Designing a minibinder against a BsuPI-related putative proteinase inhibitor

An exposed stretch of strand poses a double chemical problem: its backbone amides and carbonyls need well-aligned hydrogen-bond partners, while its nonpolar side chains need shelter from water. The site here is such a stretch, with its adjoining loops, on a BsuPI-related putative proteinase inhibitor from Bacillaceae. The binder is an 88-residue miniprotein. Every structure and binding effect described below is computed, not measured.

Target sequence: MYKYFSINGRLVSVMIGLNLTVIGCGQETHTENTVKQVNGGQQMTEQLVGDAVITNEKNGRVKIVYTVNNQSEEDVELEFPNGLKADYVLYDEAGNKIAKYSEGVFTTMAIEHLMLNPHQEFVQEFTINNLKSGKYSITLFLNVAGKKGKVTKSFSV

Starting binder: MSKYEIKVLEESEDGNVKIVEIKDLKTGESARFKVDRKQNIISLLLEDKEVFRGNVSGSKNGDVVVLDDLSEKIKEFLKEIVKLFYQD

Modelled complex:
């Protein structure tokens, strides 16, 4: 069941998460999960392994392909508190925070779930524009409790 | 003169949290937002519930990345509210 948020009658439709329909997020890659999950409830670590490939493009544009592999033999369910699936923090060479992806994002408050089967991969692409020449560090992570899949990379523009 | 009318419907004791209504004066379209200037959070309200939310501390010129399908009018309203309450 949808409730319509009405502005001047019927000019605006807003999907309400209460009808159990997830409001779509175009940034989420519907990735098969691959994580080595060690021995069910007794393993020392769940193995969601994050990685990132950073490509310099022209004019200070940087493309980042963030991946998280379920390297275990068990399904891993990711619970996102909202429509944001992954986040990053960008630092300059001196270690100053330059940007955090979530600090400019507007999205649904509906809780969303993603199942990562064994060896499936979550994938999300980020683009950062207008970076000045220099050295940077970026930390990427899933927008879940414990910031799983965390990875830090250094790169130059 | 102005295309939009913006009203503060409710305000917290410290003035940092407001419920704001923006209305397009030509079409009569309107929306309500919750503005939390202490936390730099803005929310779209439907029937007094937050259905969309964003941190705007990294916004410039009212620009916010919308990750979901929202009408162009709502995105336009969002930009104007962010500019009014969170920008110089």
């Amino acid at each position: 069941m949808y409730k319509y948020f009405s502005i001047n009658g019927r000019l605006v439709s807003v999907m309400i998460g209460l009808n159990l329909t997830v409001i779509g997020c175009g940034q989420e890659t519907h990735t098969e999960n691959t994580v080595k999950q060690v021995n069910g409830g007794q393993q020392m670590t769940e193995q969601l392994v994050g990685d990132a490939v950073i490509t310099n493009e022209k004019n200070g544009r940087v493309k980042i392909v963030y991946t998280v592999n379920n390297q275990s033999e068990e399904d891993v369910e990711l619970e996102f508190p909202n429509g944001l699936k992954a986040d990053y923090v960008l630092y300059d060479e001196a270690g100053n925070k330059i940007a955090k992806y979530s600090e400019g994002v507007f999205t649904t408050m509906a809780i969303e779930h993603l199942m990562l089967n064994p060896h499936q991969e979550f994938v999300q692409e980020f683009t950062i524009n207008n970076l000045k020449s220099g050295k940077y560090s970026i930390t990427l992570f899933l927008n879940v409790a414990g910031k799983k899949g965390k990875v830090t990379k250094s790169f130059s523009v | 003169m102005s295309k939009y009318e913006i009203k503060v419907l409710e305000e917290s004791e410290d003035g940092n949290v407001k419920i704001v209504e923006i209305k397009d004066l030509k079409t009569g379209e309107s929306a309500r937002f919750k503005v939390d200037r202490k936390q730099n959070i803005i929310s779209l309200l439907l029937e007094d519930k937050e259905v969309f939310r964003g941190n705007v501390s990294g916004s410039k010129n009212g620009d916010v990345v919308v990750l979901d399908d929202l009408s162009e009018k709502i995105k336009e309203f969002l930009k104007e509210i962010v500019k009014l309450f969170y920008q110089d």

The site centres on the target strand G104, V105, F106, T107 and T108, bordered by loop residues G83, L84, Y101, S102, E103 and M109. In the starting model, the binder's fifth strand (V51, R53, N55) and a following loop (V65, L67) form backbone hydrogen bonds along this segment. Binder residues I42, L44, F52, V64, L70 and L78 gather around target F106. All mutations are in the binder, and each variant is built from and compared with the template, meaning the best design so far.

1. V56I and S71A in the binder are predicted to leave binding about as it is. Both positions lie in loops. Residue 56 only grazes target E103, whether valine or the slightly larger isoleucine, and residue 71 has no lasting contact before or after losing its hydroxyl. The pose shifts, but these side chains seem too peripheral to matter. The starting design remains the template.

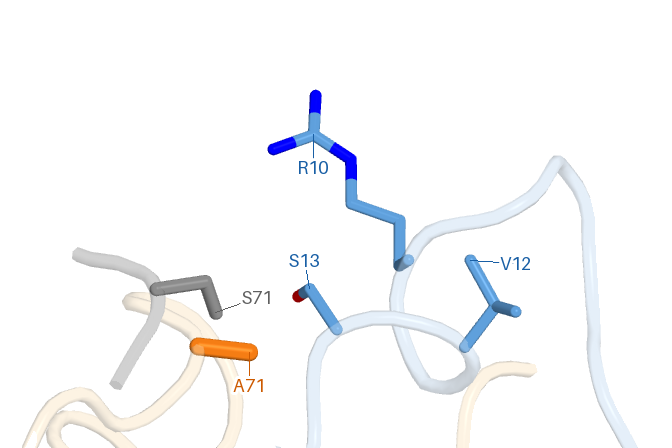
Binder mutation S71A with target R10, V12 and S13; in the close-ups, the old side chain is gray, the new one orange and the target's residues blue. Dashes in these pictures mark polar contacts in a single prediction; the description keeps to bonds found in a majority of the models.

2. As long as E29W is included, the binder is expected to track the template closely. E29, on the third strand, rests against target N8, away from the main site. The pose moves and the tryptophan finds no steady partner. Its large ring apparently earns nothing, and the N8 contact appears dispensable. The mutation is not kept.

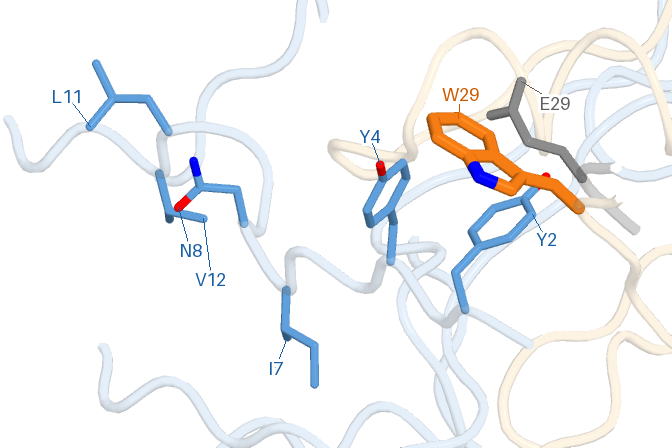
Binder mutation E29W with target Y2, Y4, I7, N8, L11 and V12.

3. With S30D in place, the binder matches the template in predicted binding. This third-strand residue brushes target I7 as serine and, in a shifted pose, target M1 as aspartate. Such glancing contacts probably give the new charge little to gain or lose. The template is unchanged.

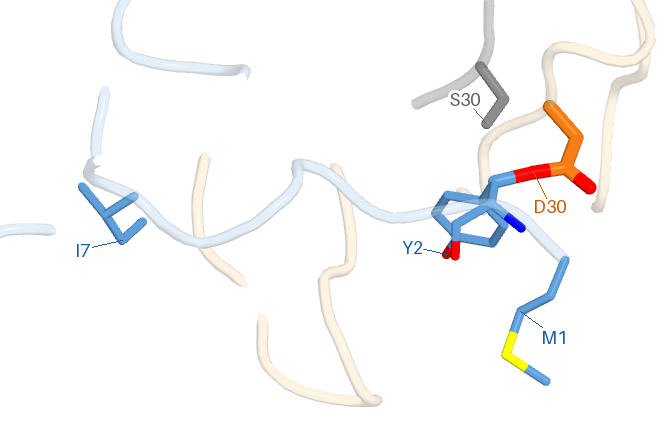
Binder mutation S30D with target M1, Y2 and I7.

4. G54M in the binder is predicted to weaken binding severely. G54 sits on the fifth strand, between residues that hydrogen-bond to the target backbone, and lightly touches target V105 and F106. The variant cannot be placed on the target with confidence. A likely explanation is that glycine's lack of a side chain lets the strands approach closely, whereas methionine holds them apart. Glycine stays.

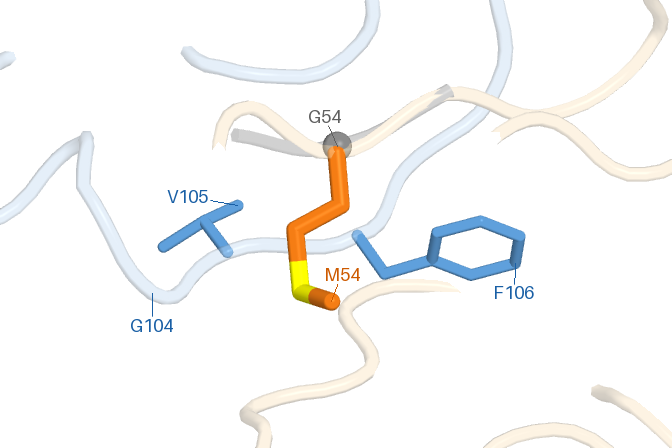
Binder mutation G54M, laid onto the template's pose, with target G104, V105 and F106.

5. As long as E29N, S43V and E47N are included, the binder is expected to underperform the template. No reliable pose emerges. In the template, E29 meets target N8, S43 on the fourth strand skims target F106, and loop residue E47 forms a salt bridge with target K3. Neutral asparagine cannot preserve that charge pair, and valine adds bulk near F106. Either could contribute, but the effects cannot be separated, and the set is dropped.

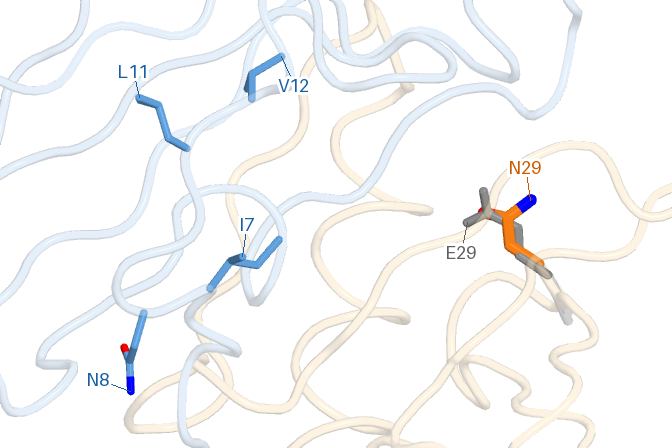
Binder mutation E29N with target I7, N8, L11 and V12.

6. With S43T and V65E in place, the binder outperforms the template in the prediction. The pose shifts, and the faint contact at position 43 moves from target F106 to M109. Loop residue 65 keeps its backbone hydrogen bonds with target G104 and F106, but its side chain leaves V105 to lie against and hydrogen-bond with target Y101. Glutamate's reach and carboxylate suit a tyrosine partner, although this paired change does not show which mutation is responsible. The variant becomes the template.

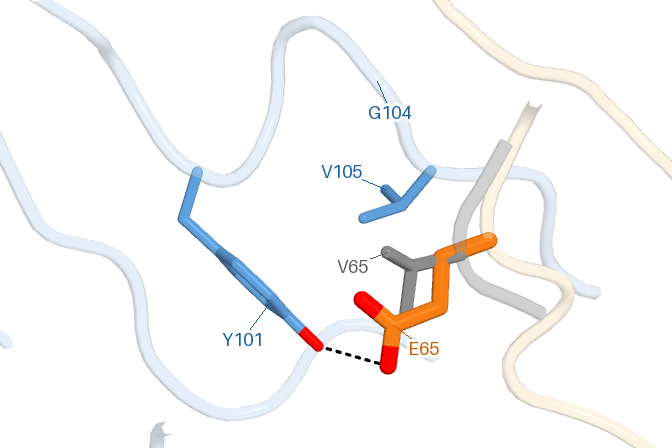
Binder mutation V65E with target Y101, G104 and V105.

7. V64M in the binder is predicted to strengthen binding greatly. The loop valine contacts target V105 and F106, while methionine, in an adjusted pose, contacts G104 and F106. A long, flexible, nonpolar side chain can plausibly cover the space left by the target's glycine while still shielding the aromatic ring. Binder S57 also settles against target E103, and binder D68 no longer sits close to the like charge of target E112. As the only change, V64M earns the credit and enters the template.

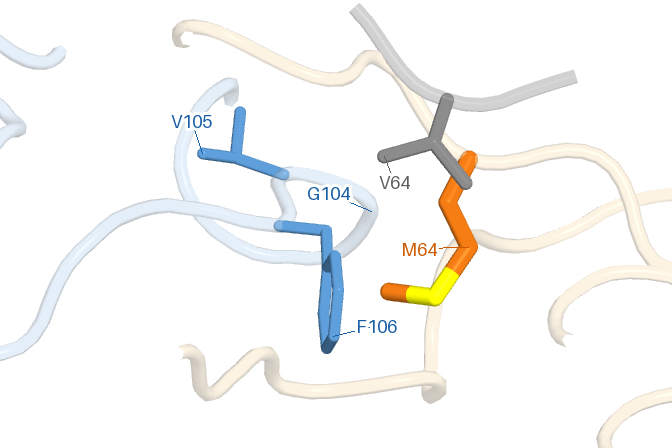
Binder mutation V64M with target G104, V105 and F106.

8. As long as T43S, V51T and F52Y are included, the binder is expected to outbind the template. Position 43 returns to serine, trading its light touch on target M109 for one on F106. On the fifth strand, T51 retains the backbone hydrogen bond to target M109, and Y52 covers target F106, T107 and T108 as phenylalanine does. Binder D68 gains packing against target T107. Positions 51 and 52 each acquire a hydroxyl with little change of shape, but the contacts do not clearly explain the gain. All three mutations are carried forward.

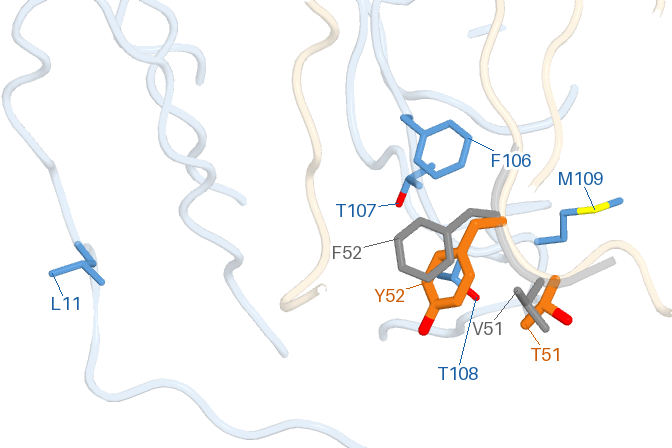
Binder mutations F52Y and V51T with target L11, F106, T107, T108 and M109.

9. With E50I in place, the binder is predicted to underperform the template. E50, on the fifth strand, lies against target M109, whereas isoleucine scarcely reaches it. Binder D68 also comes close to target E112 again. Isoleucine might look like the natural partner for methionine, but glutamate's longer, unbranched stem seems to fit this spot better. E50 is retained.

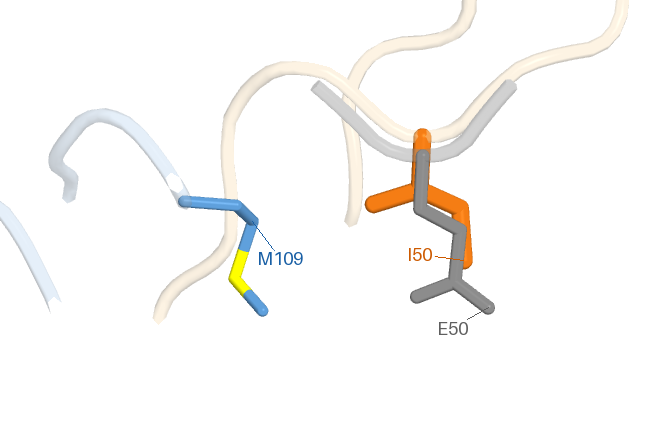
Binder mutation E50I with target M109.

10. L44M, N55D and M64F in the binder sharply weaken predicted binding. M44, on the fourth strand, still meets target F106, and F64 adds target V105 to its contacts with G104 and F106. D55 stays against target E103, now pairing acid with acid, and loses the backbone hydrogen bond to G104. In the shifted pose, binder S57 leaves target E103, E65 loses its hydrogen bond to target Y101, and V66 loses contact with target F106. Charge repulsion and a rigid ring at 64 are both plausible causes. None of the mutations is kept.

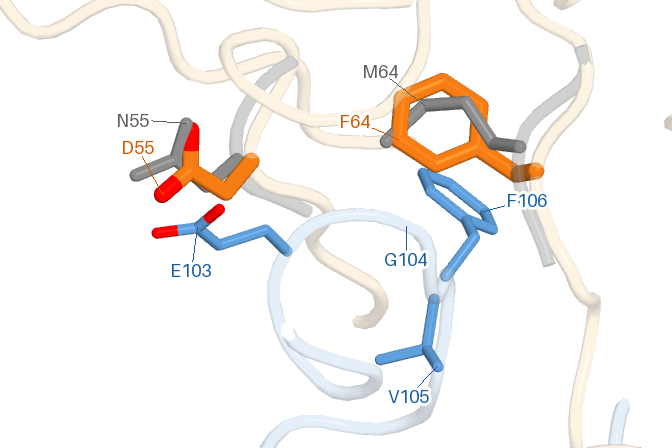
Binder mutations M64F and N55D, with the old binder laid onto the new pose, beside target E103, G104, V105 and F106.

11. As long as K26E, Y52H and M64K are included, the binder is expected to fall far below the template. Its placement becomes uncertain. Loop residue K26 has no steady target contact to lose, but Y52 and M64 both cover target F106. A smaller, more polar ring at 52 and a charge at 64 probably make a poor enclosure for phenylalanine, though neither is tested alone. The template stands.

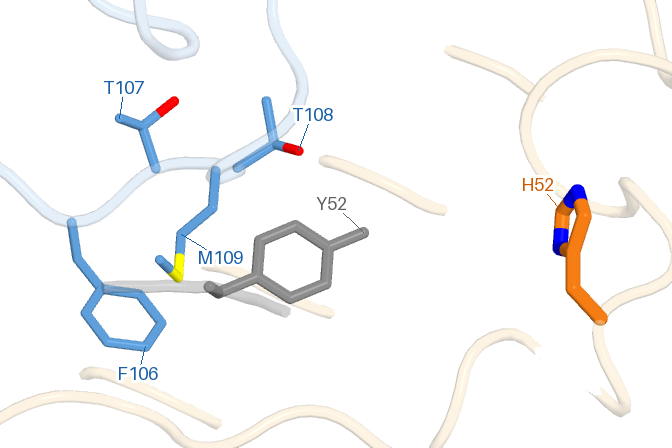
Binder mutation Y52H, laid onto the template's pose, with target F106, T107, T108 and M109.

12. With N55W in place, the binder underperforms the template by a wide predicted margin. Tryptophan still touches target E103, but the backbone hydrogen bond to target G104 disappears, as it does in the variant containing N55D. Binder S57 loses E103, and binder D68 approaches target E112. A side chain can thus affect a bond made by the backbone: compact, neutral asparagine may let this end of the strand seat in a way that bulk or negative charge does not. N55 remains.

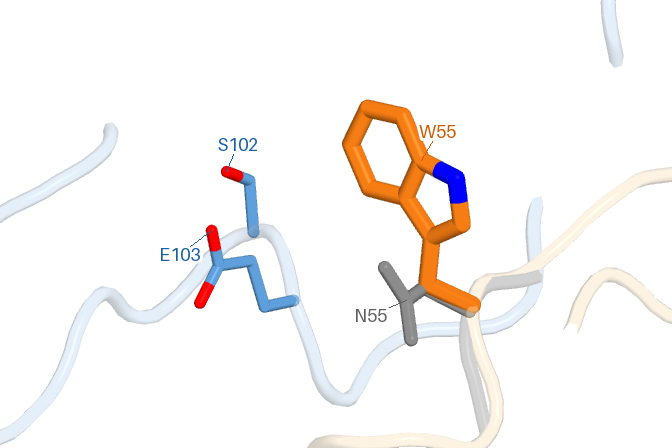
Binder mutation N55W, with the old binder laid onto the new pose, beside target S102 and E103.

13. L44Y, Y52H and D68L in the binder are predicted to weaken binding markedly. Y44 still contacts target F106, and H52 still spans target F106, T107 and T108. The visible loss is in the loop, where D68 hydrogen-bonds to target T107 and the T108 backbone. Leucine cannot make these bonds and keeps only the packing against T108. That may account for much of the decline, but the other mutations could also fit less well. The variant is set aside.

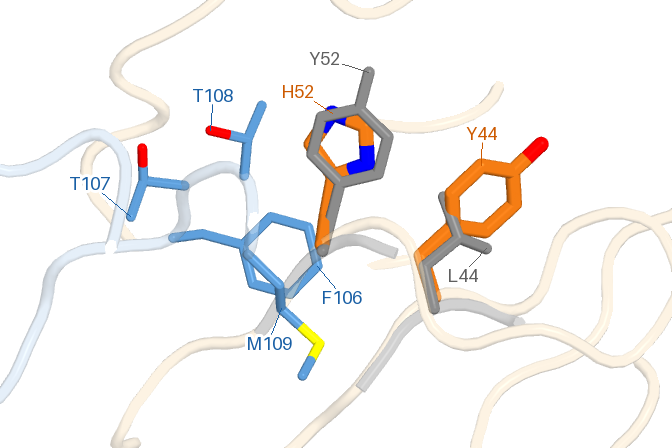
Binder mutations Y52H and L44Y with target F106, T107, T108 and M109.

14. As long as R53I and L78M are included, the binder is expected to trail the template badly. No dependable pose is found. In the template, R53 pairs with the backbone of target T107 and lies along M109, while L78 reaches target F106 from the first helix. Isoleucine lacks arginine's reach, and methionine could reshape the packing around F106, so either may be responsible. Both mutations are discarded.

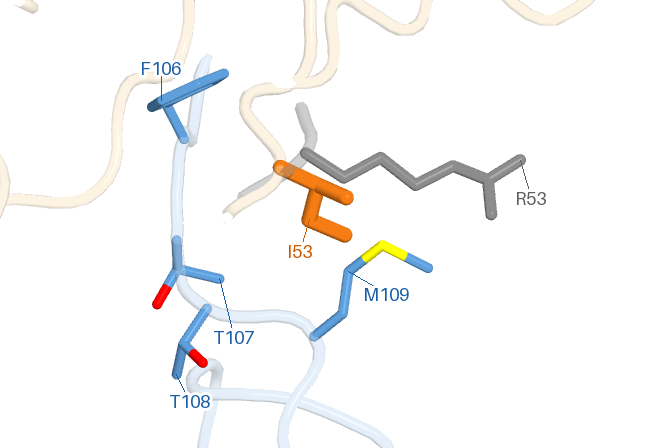
Binder mutation R53I, laid onto the template's pose, with target F106, T107, T108 and M109.

15. With I42W, L44F and L78I in place, the binder does far worse than the template in the prediction. All three original residues contact target F106, and the variant has no convincing bound arrangement. The replacements remain hydrophobic, which suggests a problem of shape: large rings on the fourth strand may crowd the space F106 needs or disturb the binder's own fold. The original residues stay.

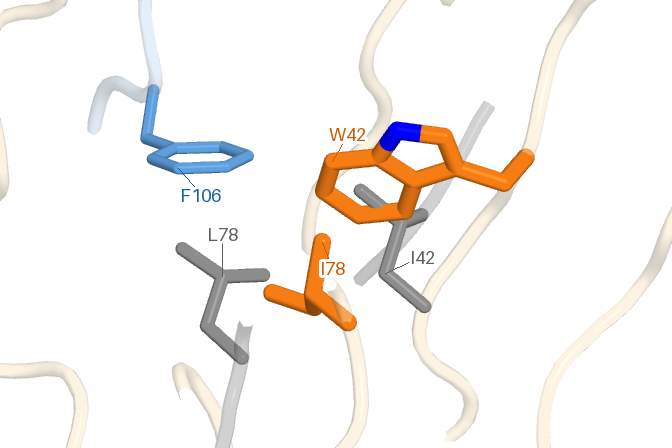
Binder mutations I42W and L78I with target F106.

16. L44K, Y52E and E65G in the binder cause a large predicted loss of binding. The pose is again unresolved. Charges replace side chains that shelter target F106, and burying them would be costly. Glycine at 65 also removes the side chain that meets target Y101 and may loosen a loop that pairs with the target backbone. The individual costs are unknown, and the template is kept.

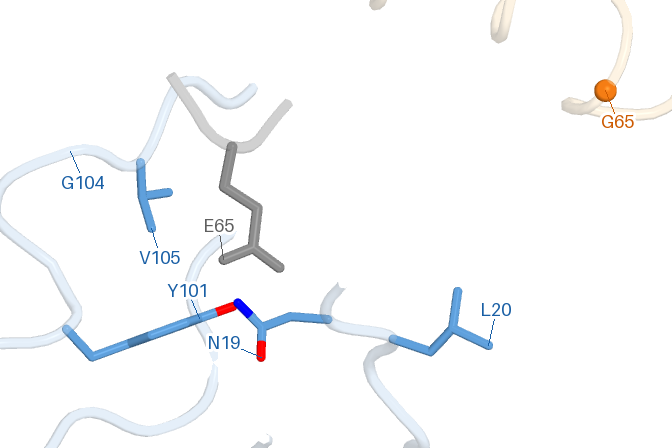
Binder mutation E65G, laid onto the template's pose, with target N19, L20, Y101, G104 and V105.

17. As long as E65V is included, the binder is expected to stay level with the template. Restoring valine gives up the interactions with target Y101 and recovers packing on target V105, while the backbone hydrogen bonds to G104 and F106 persist. The Y101 hydrogen bond therefore seems optional in this background, which cautions against crediting it for the gain in variant 6. With no clear advantage for valine, E65 stays.

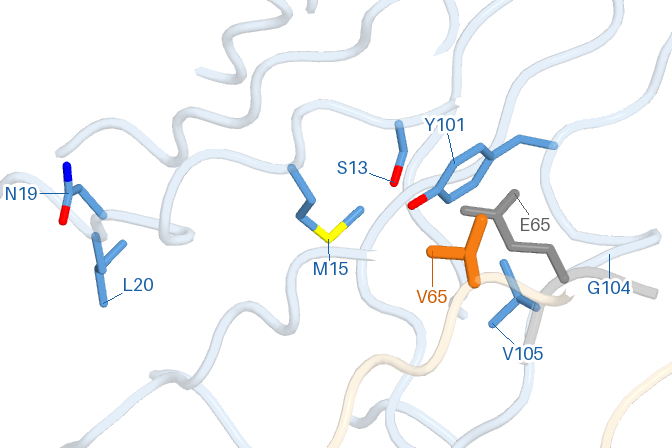
Binder mutation E65V with target S13, M15, N19, L20, Y101, G104 and V105.

18. With E50Q and E65I in place, the binder is predicted to fall well short of the template, and its position on the target is unclear. E50 normally meets target M109, and E65 meets target Y101. The size of the loss is surprising, since glutamine resembles glutamate in shape and isoleucine resembles the tolerated valine. The missing charge at 50 or the extra bulk at 65 could matter, but the contacts do not settle it. Neither mutation is adopted.

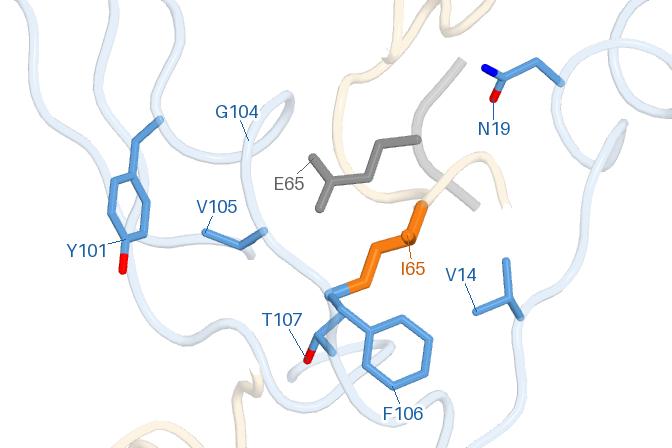
Binder mutation E65I with target V14, N19, Y101, G104, V105, F106 and T107.

The best design overall is variant 8, which differs from the start by V51T, F52Y, V64M and V65E. It is predicted to bind far better than the starting design, with a confidently modelled interface.

Final binder: MSKYEIKVLEESEDGNVKIVEIKDLKTGESARFKVDRKQNIISLLLEDKETYRGNVSGSKNGDMEVLDDLSEKIKEFLKEIVKLFYQD

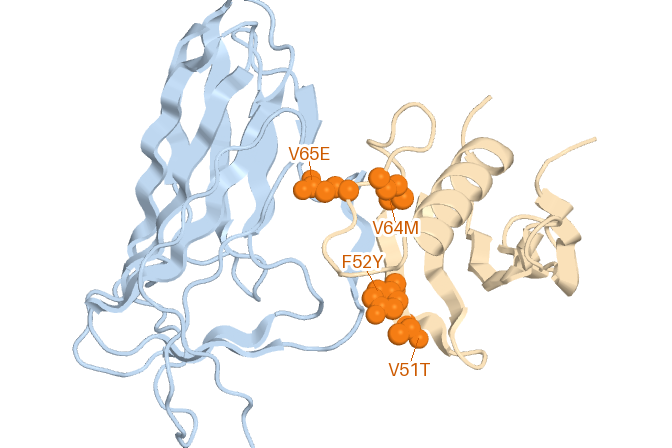
The whole final complex, with the target pale blue, the binder pale orange and the side chains that differ from the start as orange spheres.

The predictions favor a binder that pairs with the target backbone from E103 to M109 and encloses target F106. Binder positions 51, 53, 55, 58, 65 and 67 supply the backbone hydrogen bonds, with glycine preferred at 54 and a compact, neutral asparagine at 55. Around F106, the favored arrangement is aliphatic I42, L44, V66, L70 and L78, an aromatic ring at 52, and flexible methionine at 64, the clearest single improvement.

At the margins, the models retain binder E50 and R53 against target M109, L67 against target L84, V105 and T107, and D68 as a hydrogen-bond partner for target T107 and T108. Position 65 accepts glutamate or valine, while the changes tried alone at 29 and 30 offer nothing. The predictions argue against bulk at 54 or 55 and isoleucine at 50. Less certainly, because the evidence comes from combined mutations, they also discourage charges or extra large rings around target F106, an acid facing target E103, and loss of the polar side chain at 68.